Client: My starting design is an antibody Fv against a bacteriophage protein from Pseudomonadota. How does it sit?

Target: MKNVMVFFNRQQVVVVRVEDGTTTILREYPNGEETHLKIRYAGVHSLTGDHIEFCVAADREITSNEIVEAANKLLK

Starting design: VH: EVQLVQSGAEVKKPGSSVKVSCKASGYTLNNYWMHWVRQAPGQGLEWIGEILPYTSHTNYNQKFKDRATLTVDKSTSTAYMELSSLRSEDTAVYYCARTLDPDSPYHALAIWGQGTLVTVSS VL: DIQMTQSPSSVSASVGDRVTITCKASQGIINDLAWYQQKPGKSPKLLIYAAHRRPSGVPSRFSDSGSGTDFTLTISSLQPEDFATYFCQQEGFLTSTFGGGTKVEIK

Consultant: Every structure and binding verdict here comes from computation, not experiment. Numbering is sequential along each chain.

The Fv centres on target K38 through Y41. Heavy-chain W33, E50 and H107 surround target K38, while heavy-chain P105 and Y106 meet target Y41. The backbones of light-chain E91 and G92 hydrogen-bond to target R40, and light-chain F93 rests against it.

Client: Does light-chain F93H retain, exceed or fall short of the starting design's binding?

Consultant: It is predicted to fall short. The phenylalanine lies against target R40, V56, A58, E61 and I62, with a backbone hydrogen bond to E61. Histidine yields no reliable pose, but its smaller, more polar ring plausibly suits this partly hydrophobic patch less well.

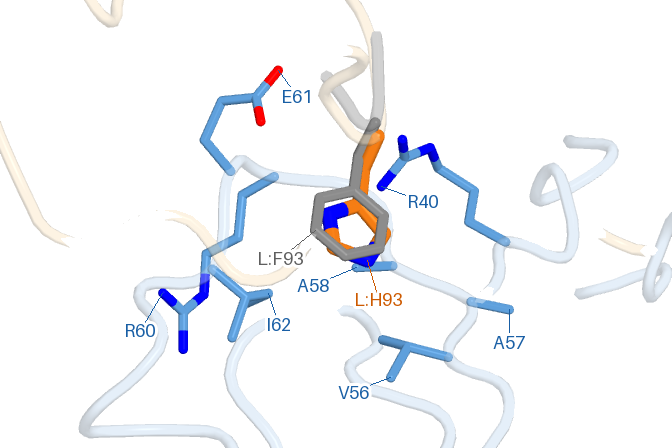
Light-chain F93H, with the old side chain gray, the new one orange, and target residues including R40, V56 and I62 blue. Only one of the repeated predictions is pictured each time, with dashes for its possible hydrogen bonds; the text follows the consensus of the predictions, so the two can differ.

Client: Evaluate heavy-chain D103S with P105G: better binder, worse binder, or equivalent?

Consultant: A far better binder, as modelled, and the pair carries forward. Position 103 trades contact with target G21 for a graze of T23. Glycine gives up proline's packing against target R40, Y41 and C55 but keeps the backbone hydrogen bond to Y41. The loop may settle more comfortably, though neither replacement can be credited alone.

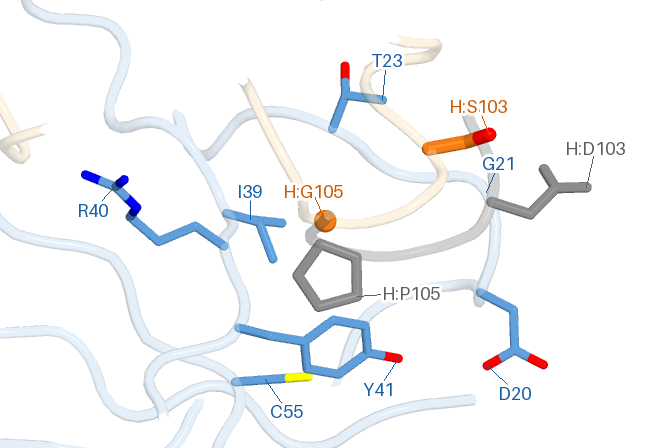
Heavy-chain D103S and P105G near target G21, T23, R40 and Y41.

Client: Could you check whether light-chain G92R gives the target a stronger partner than the best design so far?

Consultant: No, a far weaker one is predicted. Glycine's backbone hydrogen-bonds to target R40, whereas the arginine variant cannot be placed with confidence. A long, positive side chain may be hard to fit beside that target arginine.

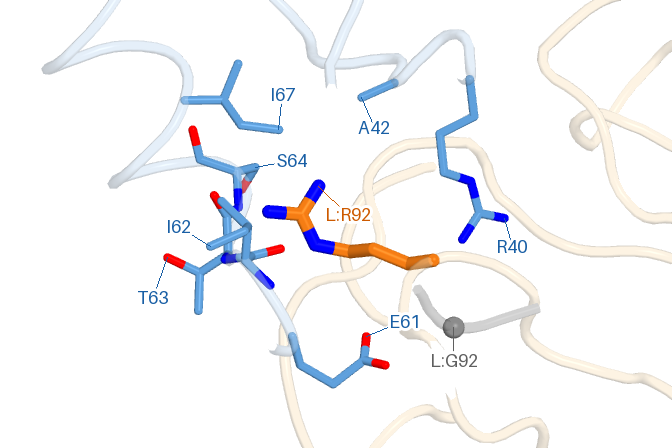
Light-chain G92R laid onto the earlier design's pose, near target R40, E61 and I62.

Client: How does light-chain G92S affect recognition of the target?

Consultant: Predicted recognition suffers. Serine keeps the backbone bond to target R40 and adds a hydrogen bond to target E61, so the contacts don't explain the loss. Perhaps the loop needs a backbone shape that glycine adopts most easily.

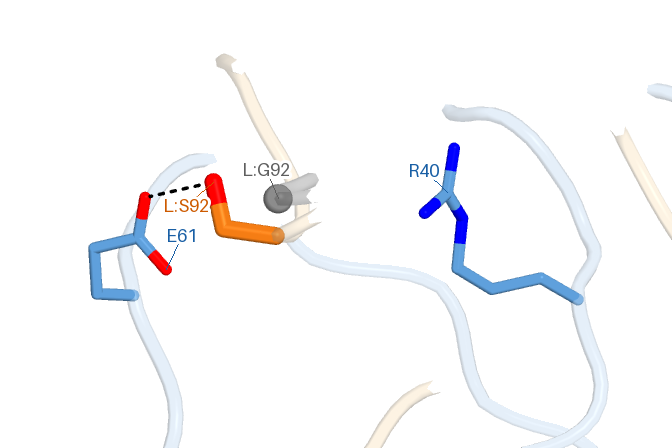
Light-chain G92S beside target R40 and E61.

Client: Would you tag light-chain G92H as better, worse or a tie?

Consultant: Worse, by a large computed margin. No dependable pose emerges to show whether the bond to target R40 survives. Both bulky replacements fare worse than serine, suggesting limited room, and glycine stays.

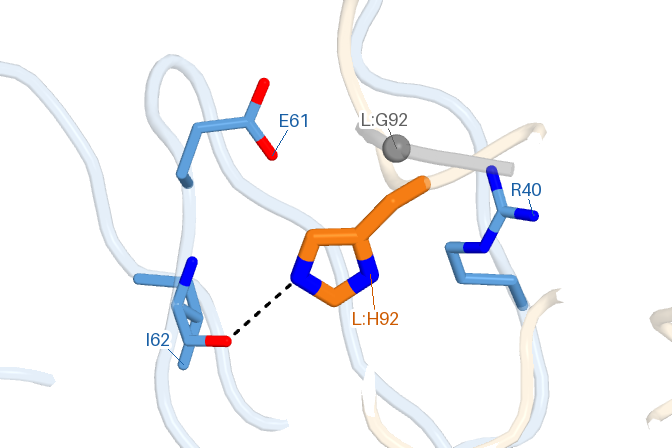
Light-chain G92H near target R40, E61 and I62.

Client: Would heavy-chain S104Y hurt how this binder sticks?

Consultant: Yes, it's predicted to hurt. Either residue only brushes target Y41. Nearby, heavy-chain S103 gains contacts with target K2 and G21, but heavy-chain Y106 loses its hydrogen bond to target E53. The ring may disturb the loop without finding useful packing itself.

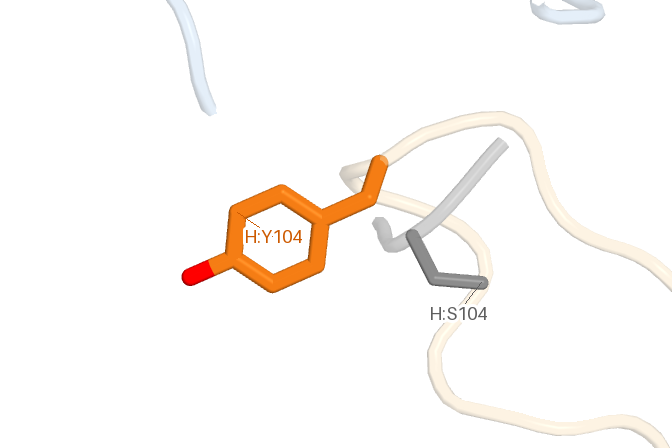
Heavy-chain S104Y, with no target residue close enough to be drawn.

Client: Does heavy-chain G105I match, exceed or fall short of the best design so far?

Consultant: Its predicted binding falls far short. Glycine bonds backbone to backbone with target Y41, while isoleucine leaves the pose uncertain. Branching right beside the backbone could make that pairing awkward.

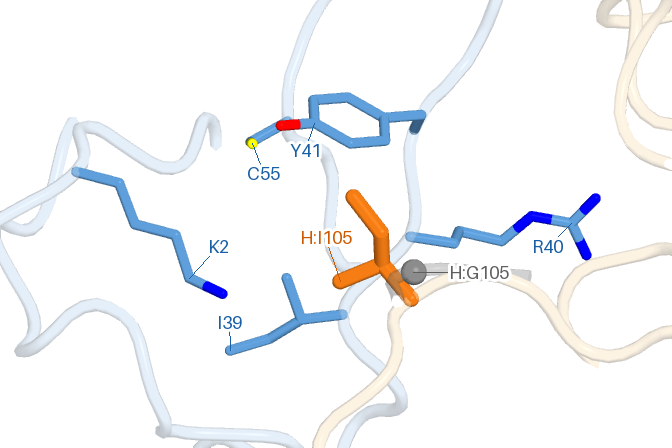
Heavy-chain G105I near target K2, I39, R40 and Y41.

Client: Is light-chain D32N a better binder, a worse one, or equivalent?

Consultant: A better binder in the prediction, so it carries forward. Aspartate packs against target R40 and forms a salt bridge with it; the similarly sized, neutral asparagine only skims target R40 and E61. Those contacts don't account for the gain, but they show that a modelled salt bridge can be dispensable.

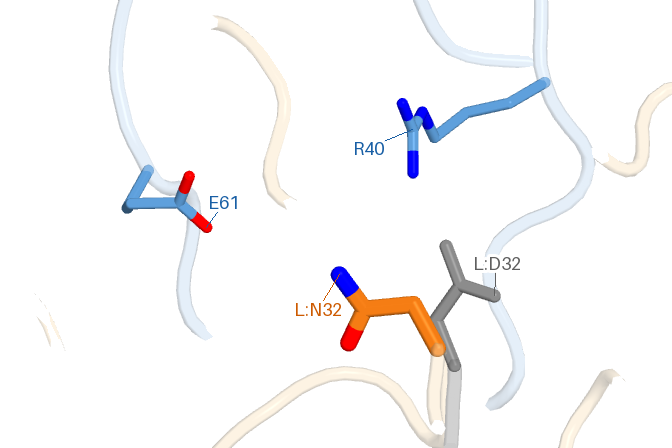
Light-chain D32N beside target R40 and E61.

Client: Does the trial pairing heavy-chain T55A with light-chain N32E give the target a stronger partner?

Consultant: No, an equivalent one is expected, and neither replacement is kept. Alanine rests on target H36 as threonine does, and heavy-chain L52 joins it there. Glutamate exchanges asparagine's faint contacts for a position near the likewise negative target E53. Added packing might offset repulsion, or both might matter little.

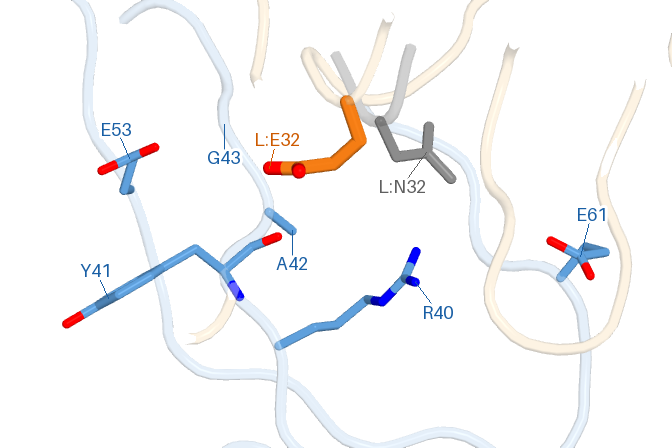
Light-chain N32E near target R40, E53 and E61.

Client: Could you help me understand what heavy-chain G105Y does to recognition?

Consultant: Modelled recognition improves, making this the best design so far. Tyrosine preserves the backbone bond to target Y41, adds packing against target K2, I39, R40 and Y41, and hydrogen-bonds to the backbone of target G21 and T22. Its ring apparently fills space that glycine leaves empty, with the hydroxyl reaching polar partners beyond. Unlike isoleucine, it branches farther from the backbone, so shape seems to matter more than size.

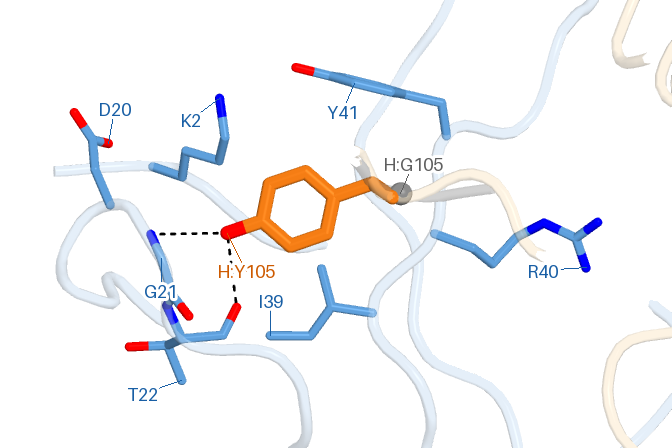
Heavy-chain G105Y among target K2, G21, T22, I39, R40 and Y41.

Client: Better, worse or tie for heavy-chain H35E with light-chain N32Q?

Consultant: Worse, by prediction. Glutamate makes a salt bridge with target K38, which histidine hardly reaches. In the best design so far, light-chain N32 now hydrogen-bonds to the backbone of target Y41 and G43; the longer glutamine keeps only the Y41 bond. Bonds from light-chain N31 to target G43 and heavy-chain H107 to target I39 also disappear. These losses may outweigh the salt bridge, though the trial doesn't separate the replacements.

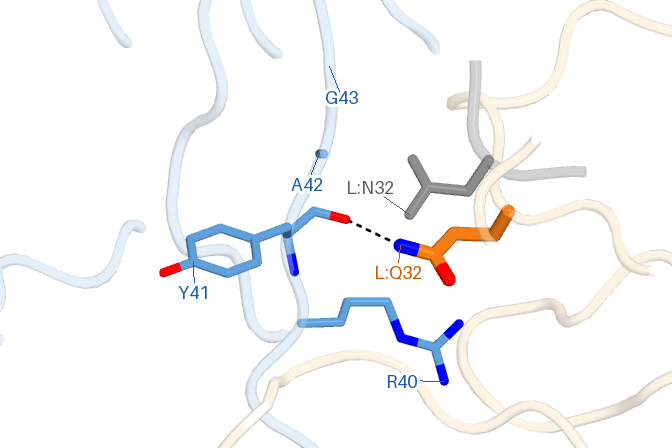
Light-chain N32Q beside target R40, Y41, A42 and G43.

Client: Would light-chain I30E hurt binding?

Consultant: Yes, it's predicted to hurt badly. Isoleucine sits against target A42. Glutamate instead contacts target G43 and S64, hydrogen-bonding to the latter, while light-chain N31 loses its bonds to the backbone of target G43 and V44. Swapping a hydrophobic contact for a charged group probably pulls this loop out of alignment.

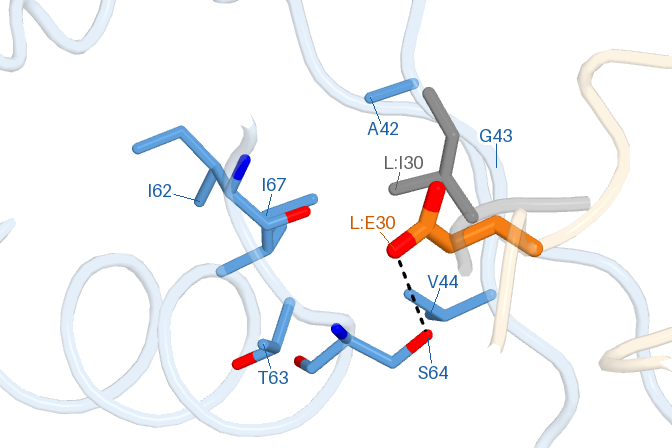
Light-chain I30E near target A42, G43, V44 and S64.

Client: Does heavy-chain S104G retain the binding of the best design so far, exceed it or fall short?

Consultant: It is computed to fall short. Contact with target Y41 remains marginal. Heavy-chain N31 takes over from heavy-chain P102 against target T23, and heavy-chain H57 loses its hold on target T35. Since tyrosine also fares worse here, serine may help set the loop's shape.

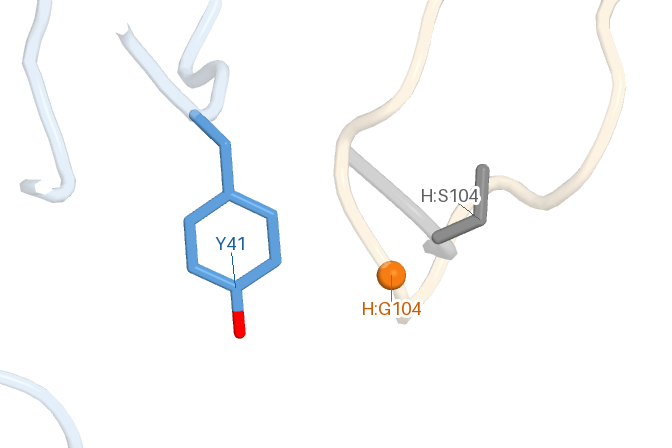
Heavy-chain S104G beside target Y41.

Client: How do you rate heavy-chain H107G: better, worse or equivalent?

Consultant: A worse binder is expected. Histidine lies against target K38 and R40 and hydrogen-bonds to the backbone of target I39; glycine retains only a glancing contact with R40. A new salt bridge from light-chain E91 to target R40 apparently cannot make up for a ring that both packs and bonds.

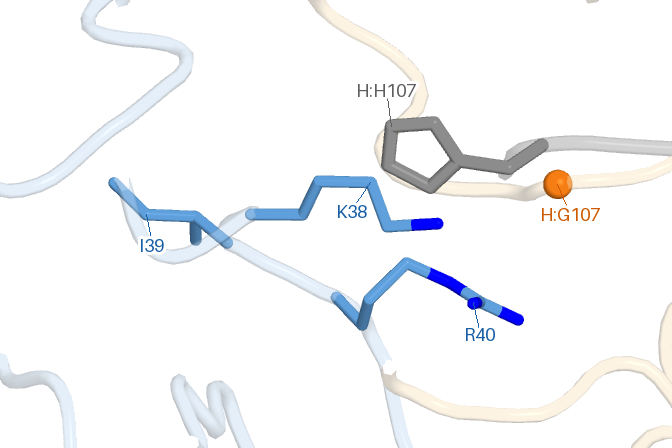
Heavy-chain H107G near target K38, I39 and R40.

Client: Could you check whether heavy-chain W33F with Y105G makes a stronger partner?

Consultant: No, a weaker one, as modelled. Phenylalanine leans on target K38 as tryptophan does. Glycine keeps the backbone bond to target Y41 but loses tyrosine's packing and its bonds to target G21 and T22. That reverses an earlier gain and could explain the drop, leaving the effect of heavy-chain W33F unresolved.

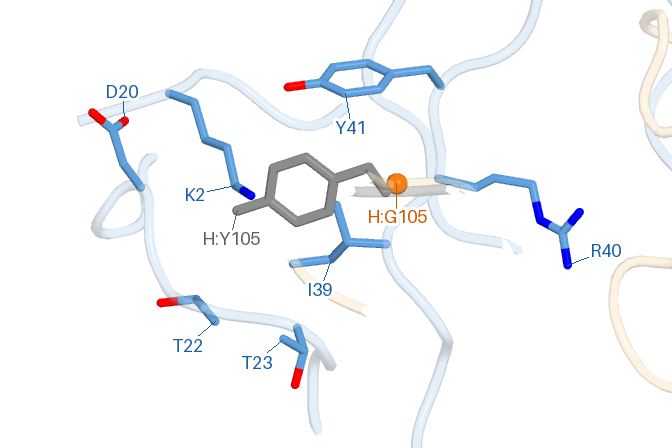
Heavy-chain Y105G near target K2, T22, I39, R40 and Y41.

Client: Which design comes out best overall?

Consultant: The one carrying heavy-chain D103S and P105Y with light-chain D32N. Its predicted binding is far better than the starting design's, and its interface is modelled with confidence.

Final design: VH: EVQLVQSGAEVKKPGSSVKVSCKASGYTLNNYWMHWVRQAPGQGLEWIGEILPYTSHTNYNQKFKDRATLTVDKSTSTAYMELSSLRSEDTAVYYCARTLDPSSYYHALAIWGQGTLVTVSS VL: DIQMTQSPSSVSASVGDRVTITCKASQGIINNLAWYQQKPGKSPKLLIYAAHRRPSGVPSRFSDSGSGTDFTLTISSLQPEDFATYFCQQEGFLTSTFGGGTKVEIK

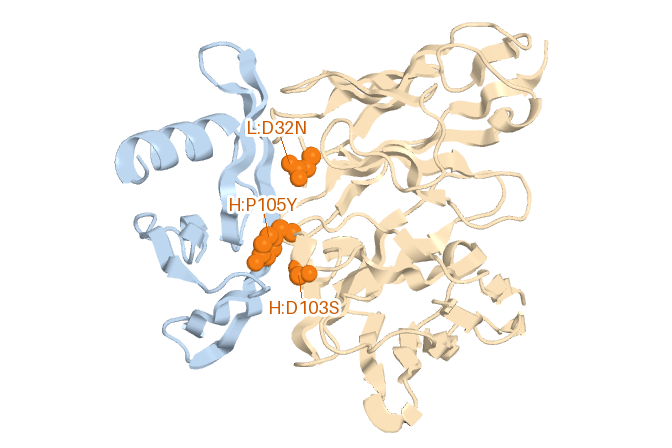
The whole final complex, with the target pale blue, the binder pale orange and side chains that differ from the start as orange spheres.

Client: What does this target want from a binder?

Consultant: The predictions favor rings around target K38 through Y41, together with hydrogen bonds to the target's backbone. That means tyrosine at heavy-chain 105, reaching target G21 and T22, histidine at heavy-chain 107, and phenylalanine at light-chain 93 against target V56, A58 and I62. They also favor hydrophobic light-chain I30 on target A42, with the short amides of light-chain N31 and N32 alongside target Y41 through V44. Light-chain 92 does best as glycine and heavy-chain 104 as serine.

They disfavor bulk at light-chain 92, isoleucine at heavy-chain 105 and glutamate at light-chain 30, as well as new polar contacts that come at the cost of existing bonds to the target's backbone.